Target: resolvase/invertase-type recombinase catalytic domain-containing protein from Bacillaceae

Target sequence: MAFKKLPYKKALVVDVNGNLGHVSDLTEEFSIDIYSVFEIEDEEYKEVRRNIGLTLNFRELLSENDVDVIVVNSISDFSNFEQLFSLVHFFTFIKFNIVFANERIDTGKKQSLFEVLQYVQSSFSKAG

Starting minibinder sequence: SEKLKEFIKELEDFIKDFAKDIVDFKNKISGSPGKYEIEYYNFLLKHLKILKEFLEELKKELQ

The two are predicted to dock like this:
């Protein structure tokens, strides 16, 4: 999928497994500044999903620093569905769009979670 | 397909865990929950419904 134009200026990058090649390509192509690179350990994804206190603090921090998008390298970088869901769930709740750089998916489209789920569903149709 | 069957099992297990997390969250905020906690509870229920519908769509593709 190709993006023709992205409205974002400043990103928080979430580093899933150390692969950031597609992030570099995307942010250079669309002139998106990187505010910071945030790493979530495999065992921490449950806490990200479960901890409502993180949502308030993180929303404020990102807004105060003019972050307007979350960038992730690829859907394929996640070890399992729980990690992918937990990340999408968290940022959807605090109203930040996620751009998946490799797949060129922007959750800022209608019903953010559905875009990601549709991609996951289509991957089984092609395989099967 | 084998990959789809394996994913469906993974998703079923996750939905059970997620549903339990929602019950646990509701129990923790019992009494006088604030607006933010109520909003999050409703958000959790919304995402649970979406996951259950997604599971049913995947099961149809297994046919």
């Amino acid at each position: 999928m190709a993006f023709k134009k992205l409205p974002y200026k400043k990103a928080l990058v979430v580093d899933v497994n150390g692969n950031l090649g597609h992030v570099s390509d995307l942010t250079e192509e669309f002139s998106i500044d990187i505010y910071s690179v945030f790493e979530i350990e495999d065992e921490e994804y449950k806490e990200v999903r479960r901890n409502i206190g993180l949502t308030l603090n993180f929303r404020e921090l990102l807004s105060e620093n003019d972050v307007d998008v979350i960038v992730v390298n690829s859907i394929s970088d996640f070890s399992n569905f729980e990690q992918l869901f937990s990340l999408v769930h968290f940022f959807t709740f605090i109203k930040f769009n996620i751009v998946f750089a490799n797949e060129r998916i922007d959750t800022g489209k209608k019903q953010s979670l559905f875009e990601v789920l549709q991609y996951v569903q289509s991957s089984f149709s092609k395989a099967g | 397909s084998e990959k789809l069957k394996e994913f469906i099992k993974e998703l079923e297990d996750f939905i059970k865990d997620f549903a339990k997390d929602i019950v646990d969250f509701k129990n923790k905020i019992s009494g006088s929950p604030g607006k933010y906690e109520i909003e999050y509870y409703n958000f959790l229920l919304k995402h649970l419904k979406i996951l259950k519908e997604f599971l049913e769509e995947l099961k149809k593709e297994l046919q």

All structures and binding changes below were predicted for each variant, not measured.

## Candidate 1

Bearing Glu39Gln + Phe54Met + Glu61Met, the binder was predicted to bind the target far less strongly. No reliable pose emerged. In the parent sequence, Glu39 lay against target Phe93, Phe54 covered target Leu117, Val120 and Gln121, and Glu61 hydrogen-bonded to Gln121. A flexible methionine may have filled that patch less well than a ring, but the mutations could not be judged separately.

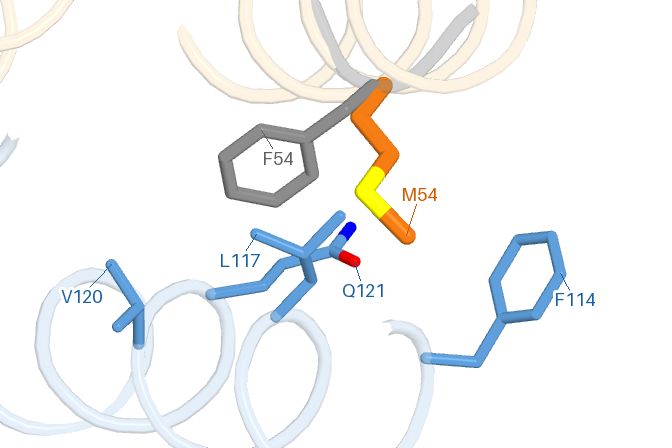
Phe54Met overlaid on the parent pose near target Leu117, Val120 and Gln121, with the old side chain gray, the new one orange and target residues blue. Each close-up shows one of several predicted models, with close polar atoms joined by dashes; a bond that most other predictions lack is treated as absent in the text.

## Candidate 2

Modeling suggested that, upon Glu10Tyr + Phe14Arg + Glu37Lys, the binder lost much of its affinity. Its placement became uncertain. Glu10 had hydrogen-bonded to the backbone of target Phe81, while Glu37 only grazed target Ile52. Phe14 had nestled among target Arg49, Phe81, Glu82 and Phe85, so arginine there plausibly sacrificed aromatic packing and brought a positive charge close to Arg49.

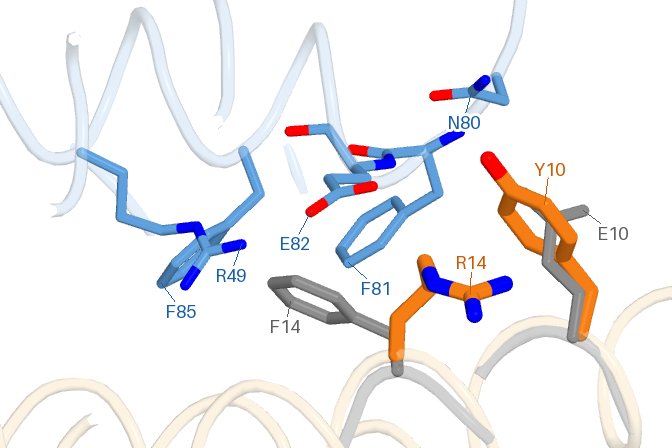
Phe14Arg and Glu10Tyr overlaid on the parent pose beside target Arg49, Phe81, Glu82 and Phe85.

## Candidate 3

For Ser1Ala + Phe43Tyr, the prediction was a large reduction in affinity. Position 1 gave up a faint touch on target Gly128. Tyr43 kept the phenylalanine's packing against target His89, Thr92 and Phe93 and added hydrogen bonds to the backbone of His89 and Phe93. These contacts did not explain the decline, although burying a hydroxyl can cost more than its hydrogen bonds return.

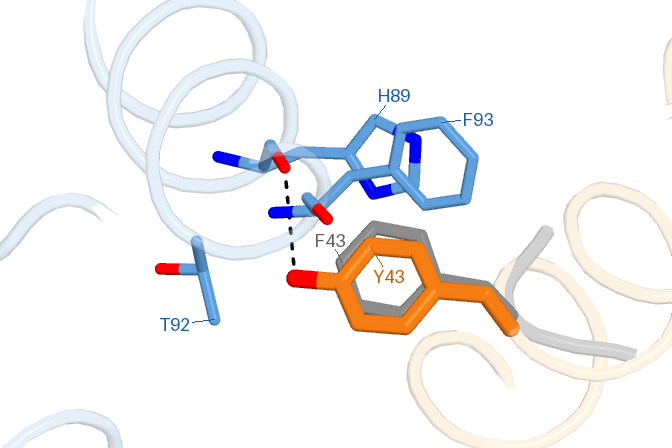
Phe43Tyr beside target His89, Thr92 and Phe93.

## Candidate 4

With Phe18Gln + His47Leu, the binder was expected to bind much more weakly. The complex could not be modeled with confidence. Phe18 had rested on target Arg49 and Phe85. His47 had packed against target Phe85, His89 and Leu113 while hydrogen-bonding to His89. Leucine could not supply that bond, and glutamine offered less nonpolar surface than phenylalanine, so either mutation could have contributed.

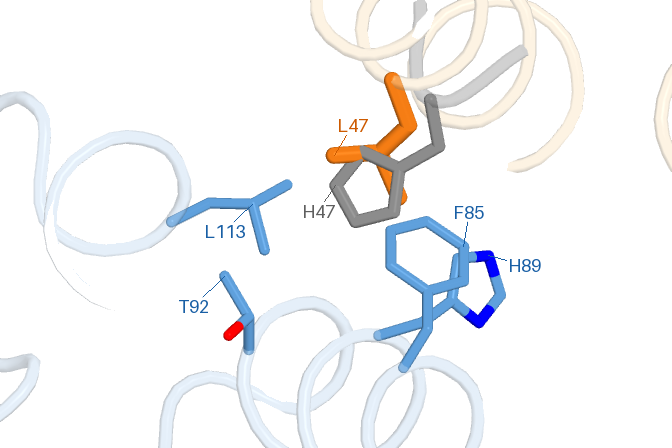
His47Leu among target Phe85, His89, Thr92 and Leu113.

## Candidate 5

Upon Phe7Val + Tyr36Leu + Glu39Leu, modeled affinity fell sharply. No dependable binding pose remained. Phe7 had contacted target Phe81, Val120 and Phe124. At the other end of the interface, Tyr36 had packed on target Ile52, Leu56 and Phe93 and hydrogen-bonded to Thr55, with Glu39 also touching Phe93. The smaller replacements for the rings probably left both ends underfilled.

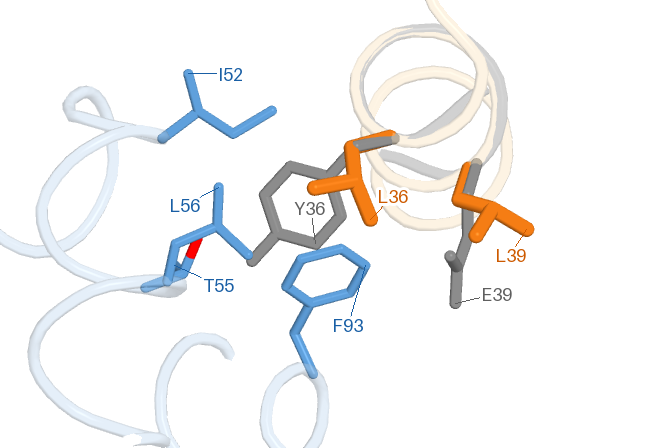
Tyr36Leu and Glu39Leu overlaid on the parent pose near target Ile52, Thr55, Leu56 and Phe93.

## Candidate 6

Lys3Arg + Glu10Lys + Phe43Tyr was predicted to be strongly affinity-reducing. Arg3 reached target Ser125 and Gly128, but Lys10 lacked the glutamate's hydrogen bond to the backbone of target Phe81. Binder Leu4 shifted from target Phe124 to Gln121, which Phe7 now also touched. Phe54 left target Val120, and Glu61 lost its hydrogen bond to Gln121. Tyr43 formed the same backbone bonds as in candidate 3. Their shared decline cast suspicion on the tyrosine, though neither tested it alone.

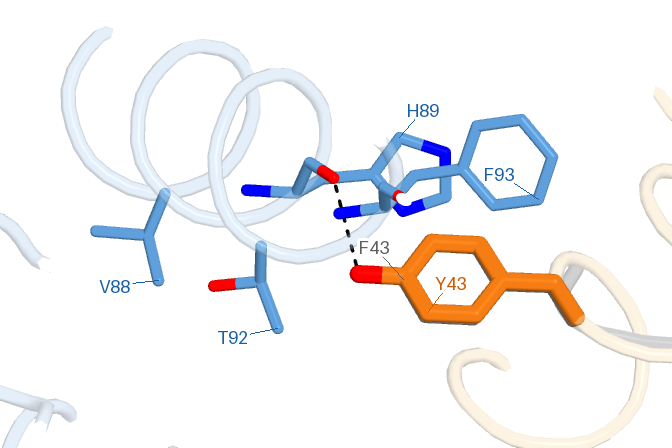
Phe43Tyr with target Val88, His89, Thr92 and Phe93.

## Candidate 7

Carrying Ser32Asn + Glu61Ile, the binder was predicted to bind the target more strongly. Loop position 32 made no lasting target contact before or after. Ile61 still packed against target Gln121, without the glutamate's hydrogen bond, so that bond appeared dispensable. A nonpolar side chain may have suited this edge of the interface, or the asparagine may have helped the binder's loop. Both mutations were carried forward into the new parent sequence.

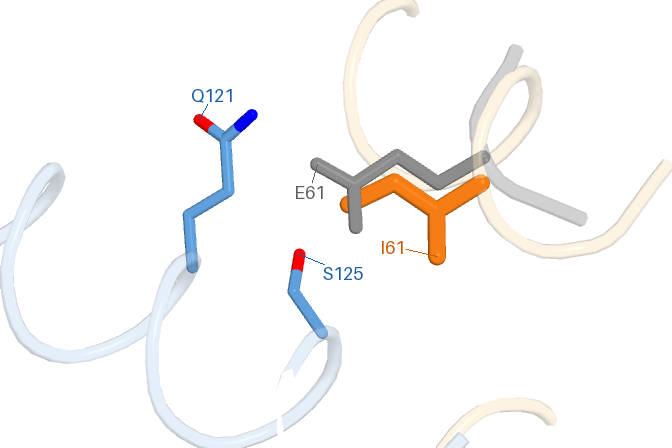
Glu61Ile near target Gln121 and Ser125.

## Candidate 8

Modeling indicated that Phe43Leu + Ile50Met cost the binder a great deal of affinity. The resulting pose was too uncertain to interpret. In the parent sequence, Phe43 lay across target His89, Thr92 and Phe93, and binder Ile50 met target Leu113 and Phe114. Both replacements were hydrophobic, which suggested that side-chain shape mattered at one or both sites.

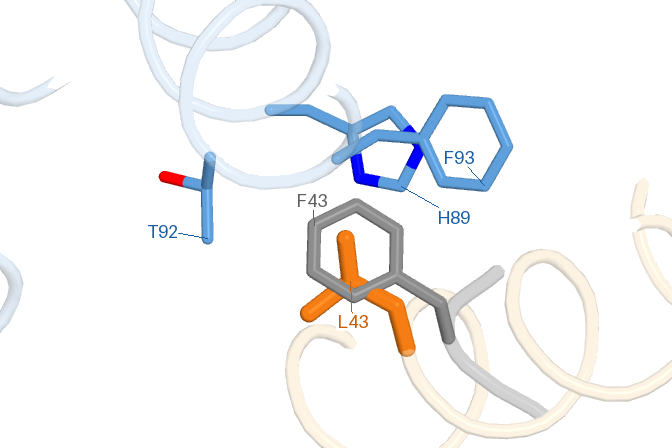
Phe43Leu next to target His89, Thr92 and Phe93.

## Candidate 9

The computed effect of Leu11Tyr + Phe43Leu was a steep drop in affinity. The binder had no convincing placement. Leu11 had packed on target Phe81, where a larger tyrosine might have crowded the interface. Leucine at 43 again removed the ring facing target His89 and Phe93, making it a plausible common cause with candidate 8.

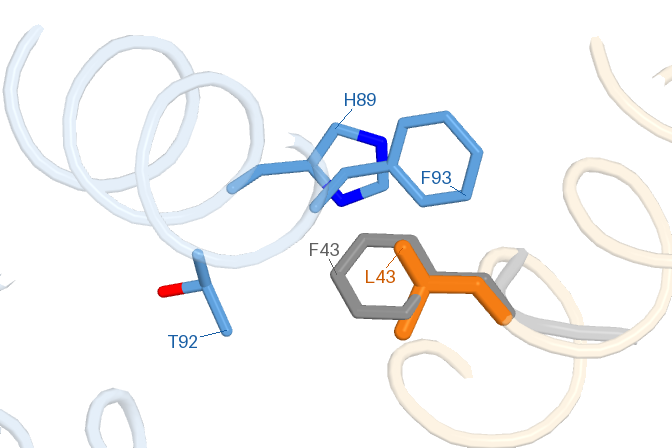
Phe43Leu overlaid on the parent pose at target His89, Thr92 and Phe93.

## Candidate 10

Bearing Tyr40Phe + Leu44Met, the binder was expected to hold the target far less tightly. No trustworthy pose was found. Tyr40 had packed against target Ile52 and Phe93 and hydrogen-bonded to both His89 and the backbone of Arg49, whereas Leu44 merely brushed His89. Phenylalanine kept the ring but lacked the hydroxyl, so the missing hydrogen bonds were the likelier explanation, though the methionine could not be excluded.

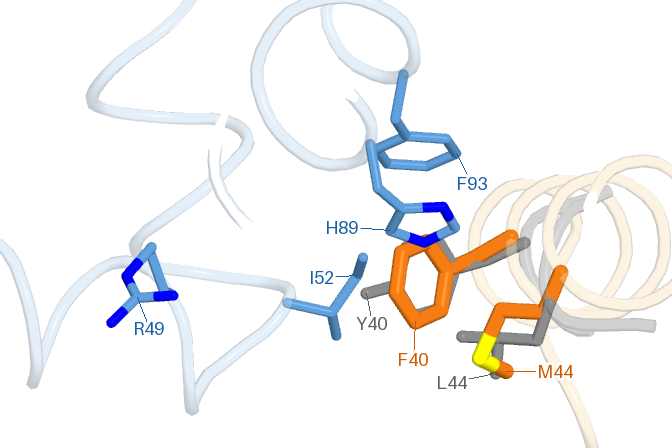
Tyr40Phe and Leu44Met near target Arg49, Ile52, His89 and Phe93.

## Candidate 11

Modeling suggested that, upon Phe14His + Phe18Arg, the binder suffered a major loss of affinity. Its position on the target was unresolved. Both phenylalanines had packed on target Arg49 and Phe85, with Phe14 also reaching Phe81 and Glu82, and Phe18 reaching His89. As in candidates 2 and 4, more polar side chains probably suited this aromatic cluster poorly, and Arg18 may also have repelled target Arg49.

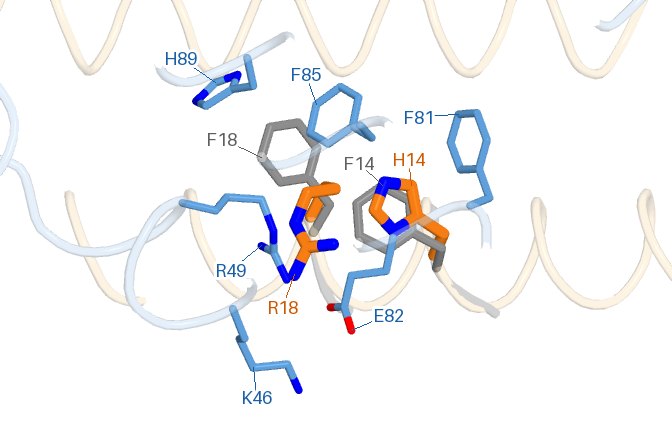
Phe14His and Phe18Arg overlaid on the parent pose around target Arg49, Phe81, Glu82, Phe85 and His89.

## Candidate 12

Asp17Glu + Lys20Gln + Glu57Asn was predicted to be affinity-enhancing. Asp17 had formed salt bridges with target Lys46 and Arg49. The longer Glu17 paired with target Lys46 and Arg50 instead, while remaining near the like-charged Glu82. Position 20 made no persistent contact, and position 57 still only skimmed target Gln121. Binder Phe54 gained packing on target Phe81.

Better reach to the basic patch, helped by removing a positive charge at binder position 20, could account for the gain, but no mutation was isolated. All three entered the parent sequence.

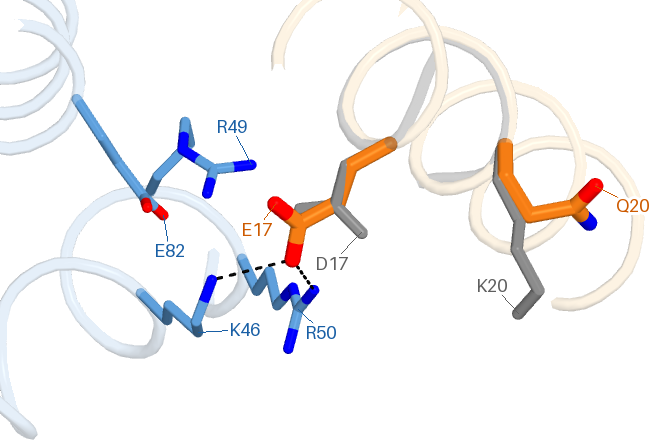
Asp17Glu and Lys20Gln near target Lys46, Arg49, Arg50 and Glu82.

## Candidate 13

With Lys3Leu + Leu11Thr + Phe18Val, predicted binding was much weaker. No well-defined complex emerged. Lys3 had hardly contacted target Phe124, but Leu11 had packed on target Phe81, and Phe18 on Arg49, Phe85 and His89. Threonine and valine are shorter and β-branched, so they may have both left gaps and destabilized the binder's first helix.

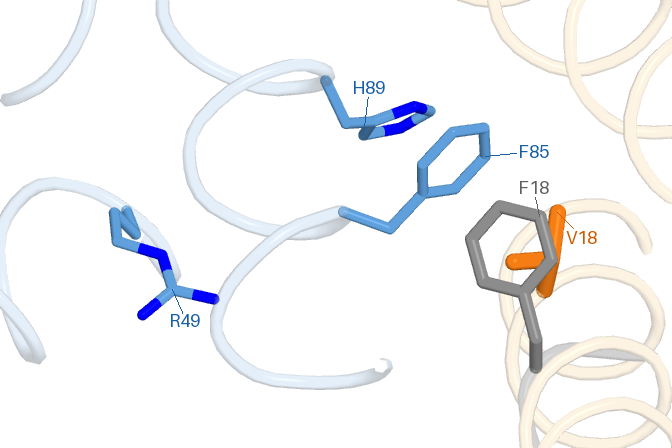
Phe18Val beside target Arg49, Phe85 and His89.

## Candidate 14

Upon Phe43Leu + Phe54Leu, the binder lost substantial affinity in the model. Leu43 still touched target His89 and Phe93 but no longer Thr92. Where Phe54 had spanned target Phe81, Leu117, Val120 and Gln121, Leu54 reached only Leu117. Binder Ile61 also came away from Gln121. Thinner packing along the second helix was the probable cause, consistent with the earlier candidates containing Leu43.

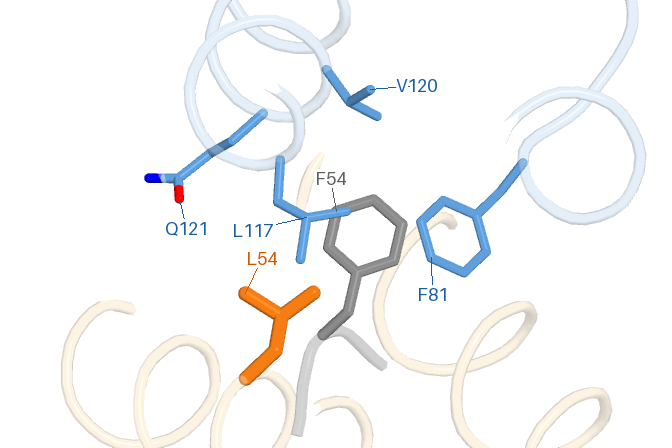
Phe54Leu with target Phe81, Leu117, Val120 and Gln121.

## Candidate 15

For Glu17Gln + Phe25Leu + Tyr40Val, the forecast was a severe reduction in affinity. The pose was unreliable. Neutral glutamine could not preserve the salt bridges to target Lys46 and Arg50, and leucine shrank the side chain that had leaned on target Ile52. Valine removed both the ring and the hydroxyl with which Tyr40 had engaged target Arg49, Ile52, His89 and Phe93. Any of these changes might have mattered.

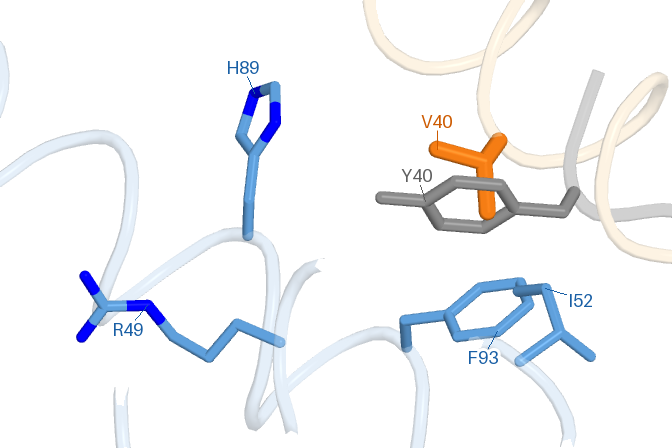
Tyr40Val near target Arg49, Ile52, His89 and Phe93.

## Candidate 16

Bearing Ile50Met + Phe54Leu, the binder was predicted to bind with roughly unchanged strength. Binder Met50 kept target Leu113 and picked up Phe114, while Leu54 retained only target Gln121. Ile61 lost its contact with Gln121, but Asn57 packed against and hydrogen-bonded to that residue, and Leu58 reached target Phe124. These gains may have offset the missing ring.

Each mutation had fared badly alongside Phe43Leu, in candidates 8 and 14, which pointed further to Phe43 as the sensitive position. The parent sequence was kept.

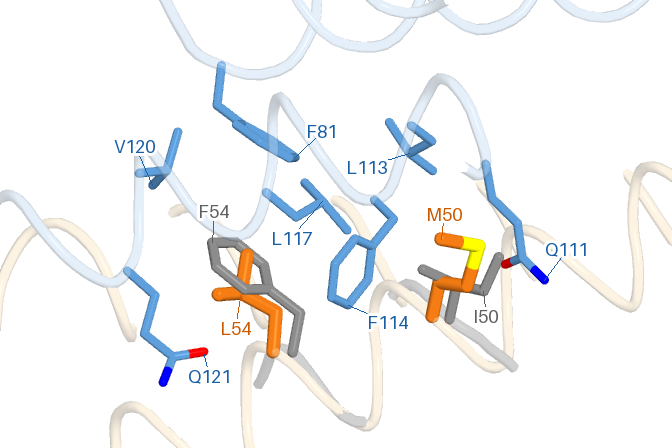
Phe54Leu and Ile50Met near target Phe81, Leu113, Phe114, Leu117, Val120 and Gln121.

## Overall best design

Candidate 12 was the best design, with a confidently modeled interface and stronger predicted binding than the start. It carried Asp17Glu + Lys20Gln + Ser32Asn + Glu57Asn + Glu61Ile.

Final sequence: SEKLKEFIKELEDFIKEFAQDIVDFKNKISGNPGKYEIEYYNFLLKHLKILKEFLENLKKILQ

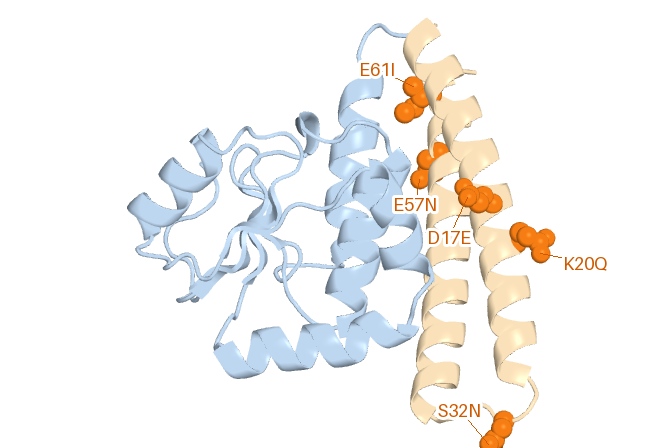
The final complex, with the target pale blue, the binder pale orange and the side chains that differ from the start shown as orange spheres.

## What the target wants from a binder

The predictions favored two helices presenting large hydrophobic side chains to the target's aromatic-rich helical face. Because mutations always came in groups, each positional preference remained an inference.

On the first helix, the models favored phenylalanines at 7, 14 and 18 and leucine at 11, together covering target Phe81, Phe85 and Phe124. They also favored Glu10 at the backbone of target Phe81, and acidic residues at 17 and 21 facing target Lys46, Arg49 and Arg50.

On the second helix, the best-supported preference was phenylalanine at 43, against target His89, Thr92 and Phe93. Tyr36, Tyr40 and His47 combined ring packing with hydrogen bonds that appeared worth keeping. Positions 50 and 54, near target Leu113 and Leu117, tolerated methionine and leucine as a pair, and position 61 could be nonpolar.

The predictions argued against leucine or tyrosine at 43, removing the hydroxyl at 40, and small, polar or positively charged replacements at 14 and 18. Predicted gains came with changes at the rim of the interface and beyond it, leaving the aromatic core intact.